# Mutating a nanobody against a Salinicoccus DUF1871 protein

The starting design was a 117-residue nanobody (VHH) set against a DUF1871 family protein from Salinicoccus. All structures and binding outcomes here were computed, and none was measured.

Target sequence: MSPEAGIELYRLISDWNPLQLQAGFDYDPEIYDAISAIYESDDVHVVSRAIQEIFNQSFETVIPLAEIDPMTEQALVLKRLYNDA

Starting design: QVQLQESGGGLVEAGGSLRLSCLGSGLISSLLIVGWFRQAPGKEREFVASIRTRSDYTNYADSVKGRFTISRDNAKNTVYLQMSSLKPEDTAVYYCAGLRVGSPYVWGQGTQVTVSS

Numbering runs sequentially along each chain, not by an antibody scheme. The target's loop residue F25 lay among binder residues I33, F37, F47, S50 and Y105, while its helical F59 met binder residues L32, I33 and L99. The binder's CDR2 loop faced the target's acidic D26, D28, E30 and E60.

## Step 1: Y to A at position 57

The binder's Y57, in CDR2, hydrogen-bonded to target D26 and D28 and lay against them and P29. With alanine, predicted binding went sharply downward. A57 kept no steady contact, and a new salt bridge from binder R52 to target D26 apparently could not replace the ring and its hydroxyl.

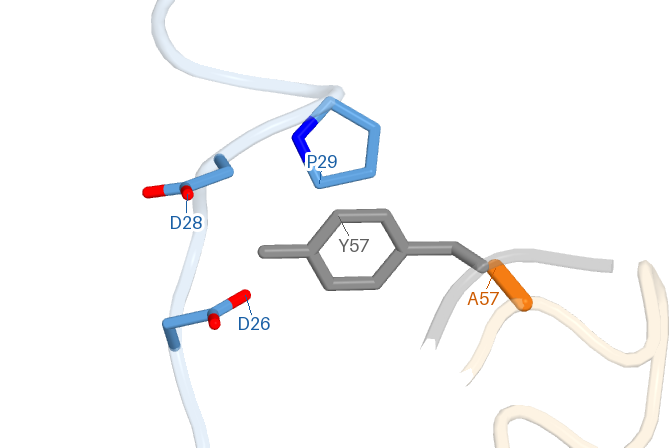
Y to A at position 57, with the old side chain gray, the new one orange, and target D26, D28 and P29 blue. Only one of the repeated predictions is pictured each time, with dashes for its possible hydrogen bonds; the discussion ignores those that don't recur across predictions.

## Step 2: R to L at position 52

In CDR2, R52 formed a salt bridge with target E30, hydrogen-bonded to the D26 backbone and touched P29. The leucine variant was predicted to be a far weaker binder than the starting design. It could not be placed reliably on the target, plausibly because leucine offers neither a charge nor a side-chain hydrogen bond.

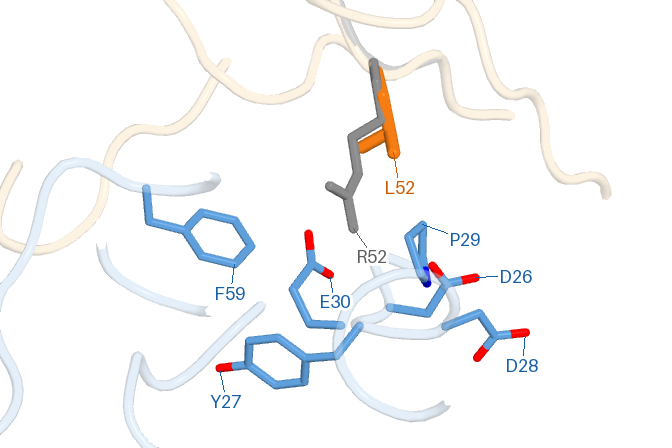
R to L at position 52, laid onto the earlier design's pose, near target D26, P29 and E30.

## Step 3: Y to W at position 105

The CDR3 residue Y105 rested against target Q22 and F25 and hydrogen-bonded to the Q22 backbone. Introducing tryptophan greatly lowered predicted affinity. W105 still touched both residues and hydrogen-bonded to Q22, while binder R52 lost target P29. These changes hardly explain so large a drop, though the bigger ring may have fitted awkwardly.

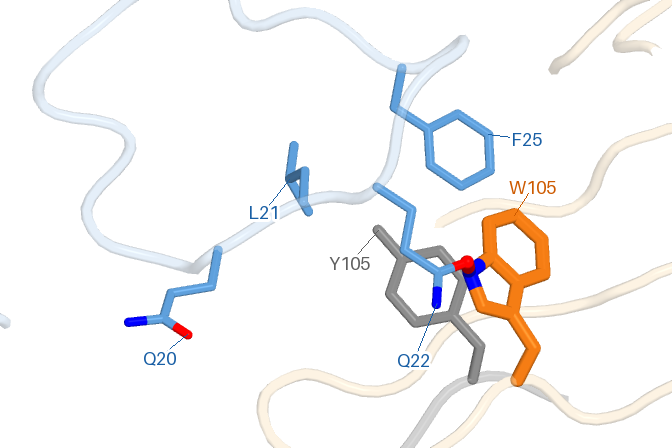
Y to W at position 105, with target Q20, L21, Q22 and F25.

## Step 4: I to W at position 33

In CDR1, I33 bridged the target's F25 and F59. When tryptophan was modeled, the complex was destabilized. W33 touched target F25 and D26 but left F59. Binder S50, L99 and V101 gained contacts, yet binder F47 lost target F25, suggesting that the bulk rearranged a snug pocket.

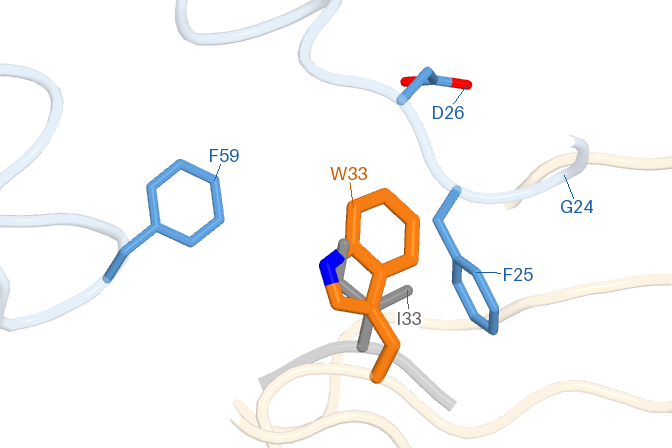
I to W at position 33, with target G24, F25, D26 and F59.

## Step 5: R to Y at position 52

This mutation again replaced the binder arginine that reached target D26, P29 and E30. Predicted binding fell steeply from that of the starting design. No dependable pose emerged. Tyrosine can donate a hydrogen bond, so this result and leucine's together suggest that arginine's charge and reach mattered.

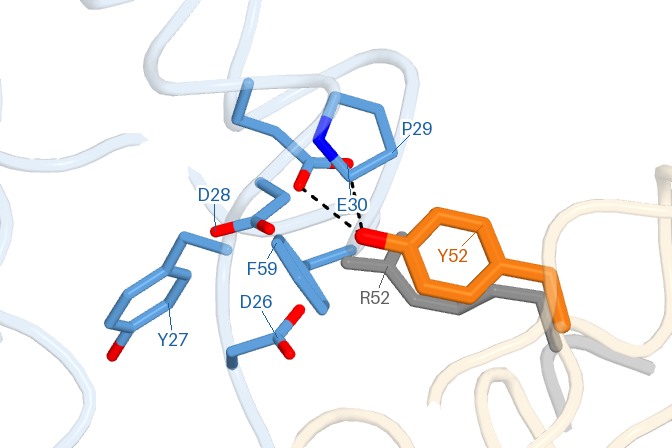
R to Y at position 52, near target D26, P29 and E30.

## Step 6: Y to A at position 105

Alanine removed the binder ring that lay against target Q22 and F25. Set against the starting design, the variant was a weaker predicted binder. A105 made no lasting contact, and although binder L99 gained target F25, binder F47 lost it. Binder N59 also lost its hydrogen bond to the target's G24 backbone, so a side chain at 105 probably helped seat this loop.

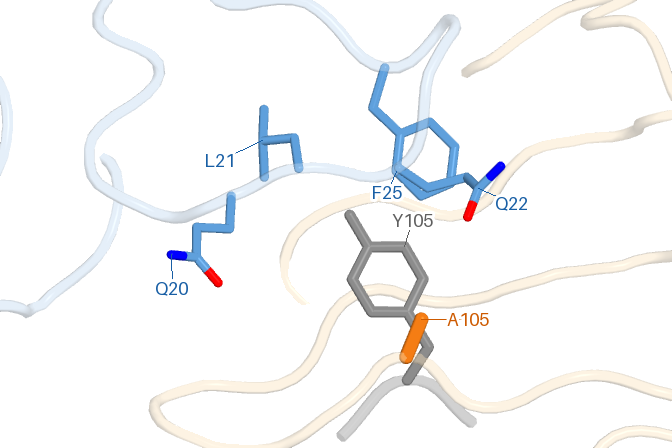
Y to A at position 105, with target Q20, L21, Q22 and F25.

## Step 7: Y to M at position 105

Methionine put a flexible, nonpolar chain where binder Y105 had touched target F25 and hydrogen-bonded to the Q22 backbone. Introducing it raised predicted affinity, and this became the best design so far. M105 touched Q22 and F25 without the hydrogen bond. Considering alanine and tryptophan too, the site seemed to favor adaptable packing of moderate size.

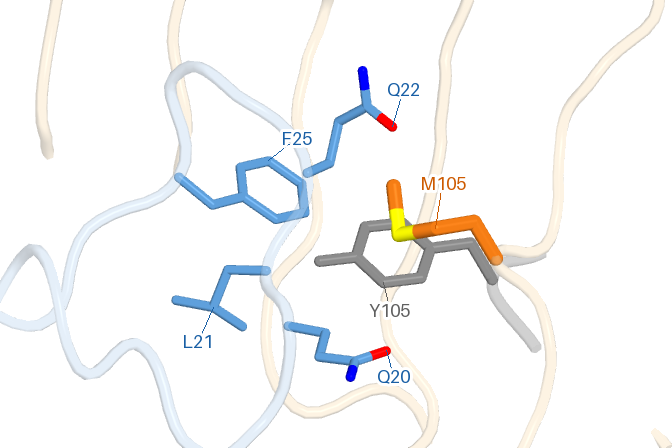
Y to M at position 105, with target Q20, L21, Q22 and F25.

## Step 8: I to F at position 33

With M105 carried forward, phenylalanine replaced the binder isoleucine between target F25 and F59. The modeled complex was destabilized. F33 kept both partners and added target L21, and binder S50 and L99 gained contacts. However, binder F37, F47 and R52 lost target Q22, F25 and P29, respectively. As with tryptophan, the ring probably displaced its neighbors.

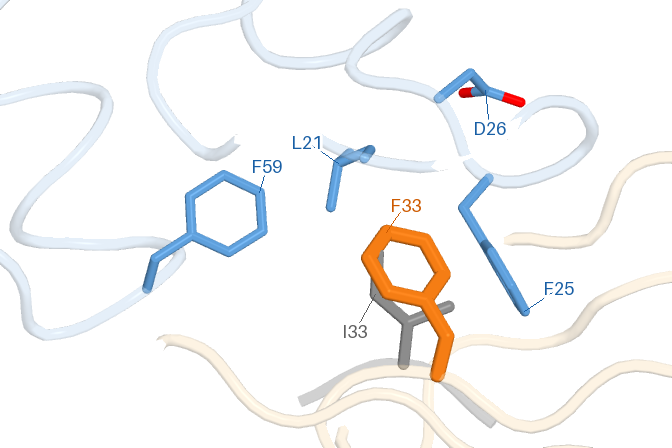
I to F at position 33, with target L21, F25, D26 and F59.

## Step 9: L to A at position 32

The binder's L32, in CDR1, leaned on target F59. With alanine, predicted binding moved upward, and A32 joined M105 in the best design so far. A32 still touched F59, so the contacts do not explain the gain. Perhaps leucine was larger than the space comfortably allowed.

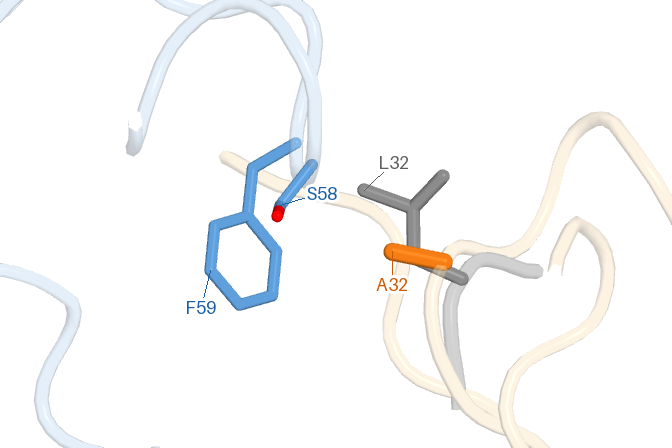
L to A at position 32, with target S58 and F59.

## Step 10: V to R at position 101

In the best design so far, V101 of CDR3 nestled against target L19, F59 and T61. The arginine variant was predicted to bind more weakly. R101 kept F59 and formed a salt bridge with target E60, but left L19 and T61. That ion pair was probably worth less than the lost packing.

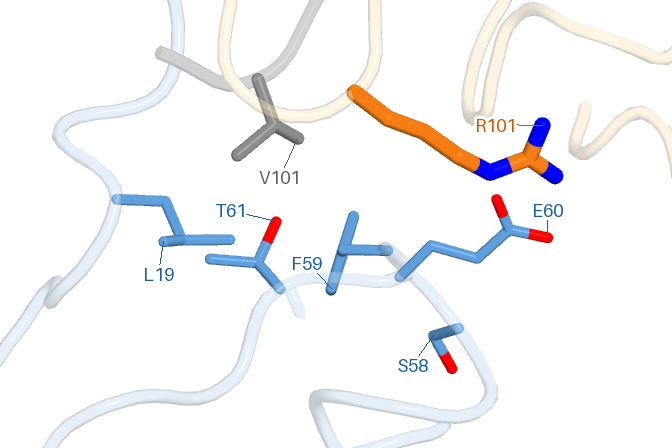
V to R at position 101, with target L19, F59, E60 and T61.

## Step 11: V to Y at position 101

Tyrosine replaced the same binder valine beside target L19, F59 and T61. Introducing it lowered predicted affinity. Y101 kept L19 and T61 but lost F59, while binder Y57 gained a hydrogen bond to target D28. Compact valine apparently fitted this patch better than either larger residue.

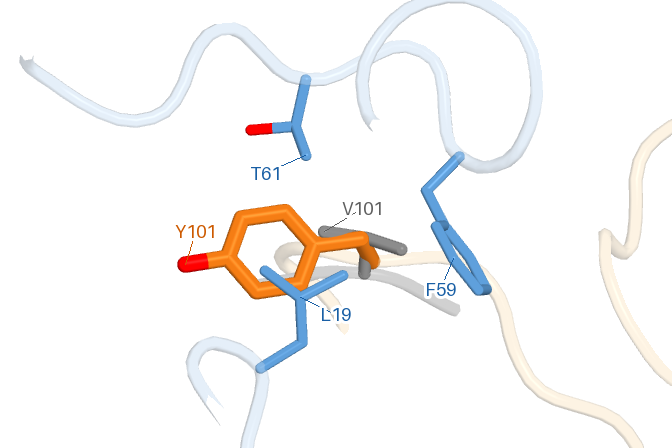
V to Y at position 101, with target L19, F59 and T61.

## Step 12: R to L at position 100

The CDR3 residue R100 had no consistent contact with the target. When leucine was modeled, the complex was essentially unaffected, and the mutation was not kept. L100 also had no steady partner, which likely explains the indifference.

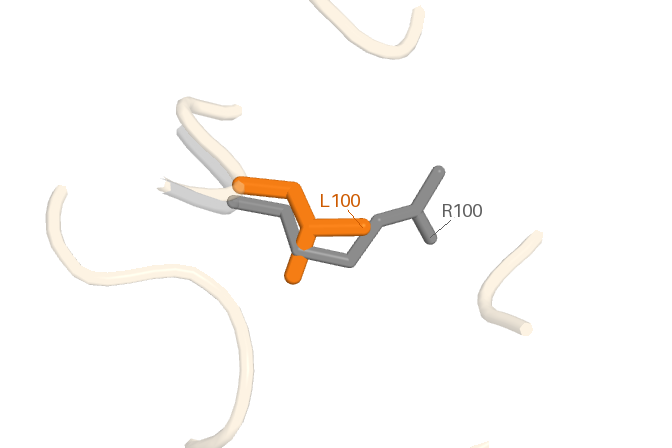
R to L at position 100, with no target residue near enough to draw.

## Step 13: S to G at position 103

Also in CDR3, S103 lacked a regular target partner. With glycine, predicted binding stayed about level, and serine was retained. G103 made no steady contact either, and any added flexibility seemed to matter little.

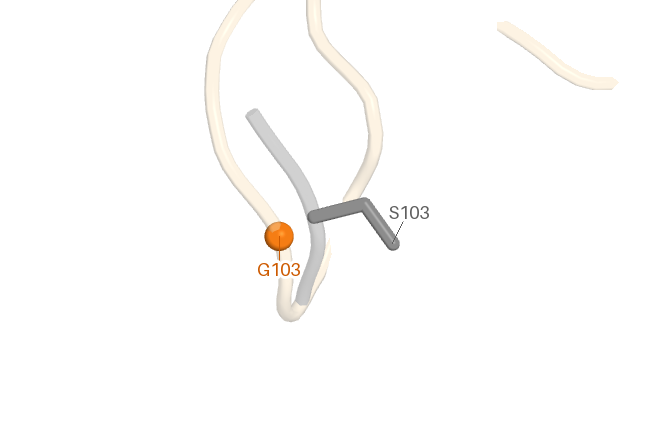
S to G at position 103, with no target residue near enough to draw.

## Step 14: G to R at position 35

The binder's G35, in CDR1, only grazed target F25. Against the best design so far, the arginine variant was a far weaker predicted binder. Its placement was uncertain. A long, charged side chain probably intruded on the space that F25 occupied.

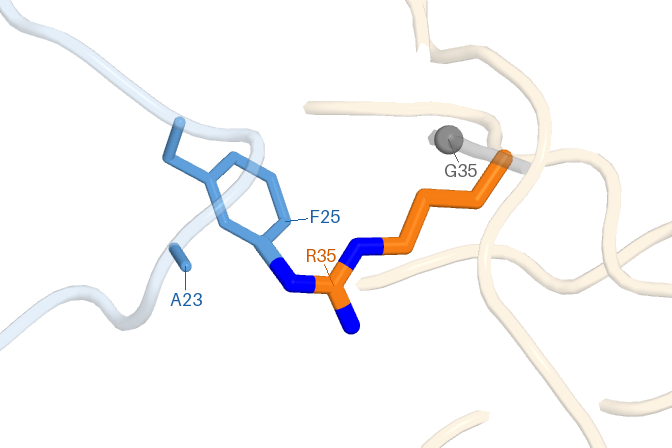
G to R at position 35, with target A23 and F25.

## Step 15: I to T at position 33

Threonine, smaller and more polar, replaced the binder isoleucine spanning target F25 and F59. Introducing it greatly reduced predicted affinity. T33 touched only F25, suggesting that a branched shape was insufficient without isoleucine's nonpolar reach.

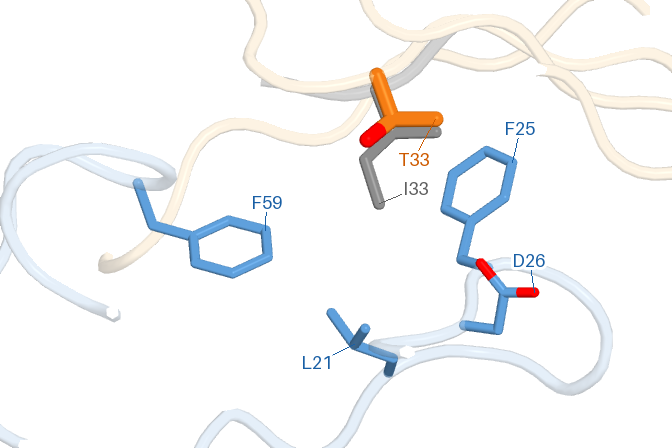
I to T at position 33, with target L21, F25, D26 and F59.

## Step 16: I to E at position 33

Glutamate put a negative charge where binder I33 met target F25 and F59. The modeled complex was strongly destabilized. E33 touched only F25, while binder F47 lost target F25 and binder L99 lost target F59. Burying a carboxylate among aromatic rings, near an acidic surface, was probably costly.

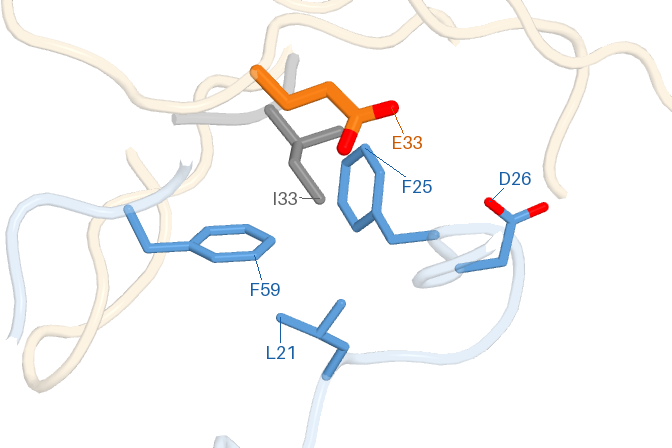
I to E at position 33, with target L21, F25, D26 and F59.

## The final design and what this target wants

The best design overall combined L to A at position 32 with Y to M at position 105. It was predicted to bind far better than the start, with a confidently modeled interface.

Final design: QVQLQESGGGLVEAGGSLRLSCLGSGLISSLAIVGWFRQAPGKEREFVASIRTRSDYTNYADSVKGRFTISRDNAKNTVYLQMSSLKPEDTAVYYCAGLRVGSPMVWGQGTQVTVSS

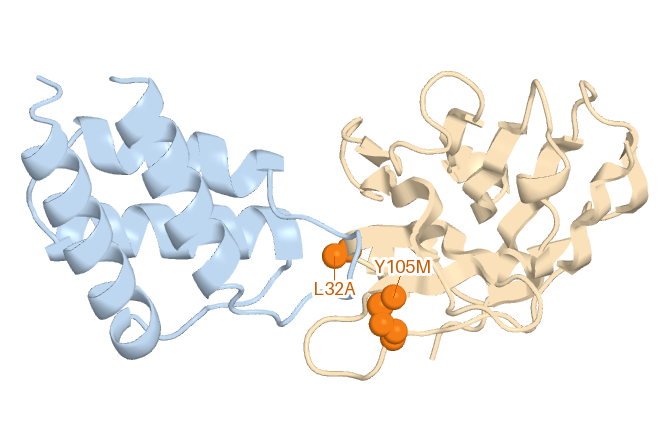
The final complex, with the target pale blue, the binder pale orange, and the mutated binder side chains A32 and M105 as orange spheres.

The predictions favor close, largely nonpolar packing around the target's F25 and F59. Binder I33 bridged them, and its larger, polar and charged replacements all fared worse. Nearby on the binder, they favor small alanine at 32, compact valine at 101, flexible methionine at 105 and the room left by glycine at 35. Binder F37, F47 and L99 also lined this region but were not tested.

Against the target's acidic stretch from D26 to E30, the predictions favor positively charged arginine at binder position 52 and a hydrogen-bonding tyrosine ring at 57. Binder positions 100 and 103 tolerated the mutations tried. The models argue against crowding the target's F25, placing charge beside it, or giving up well-fitted packing to gain a salt bridge.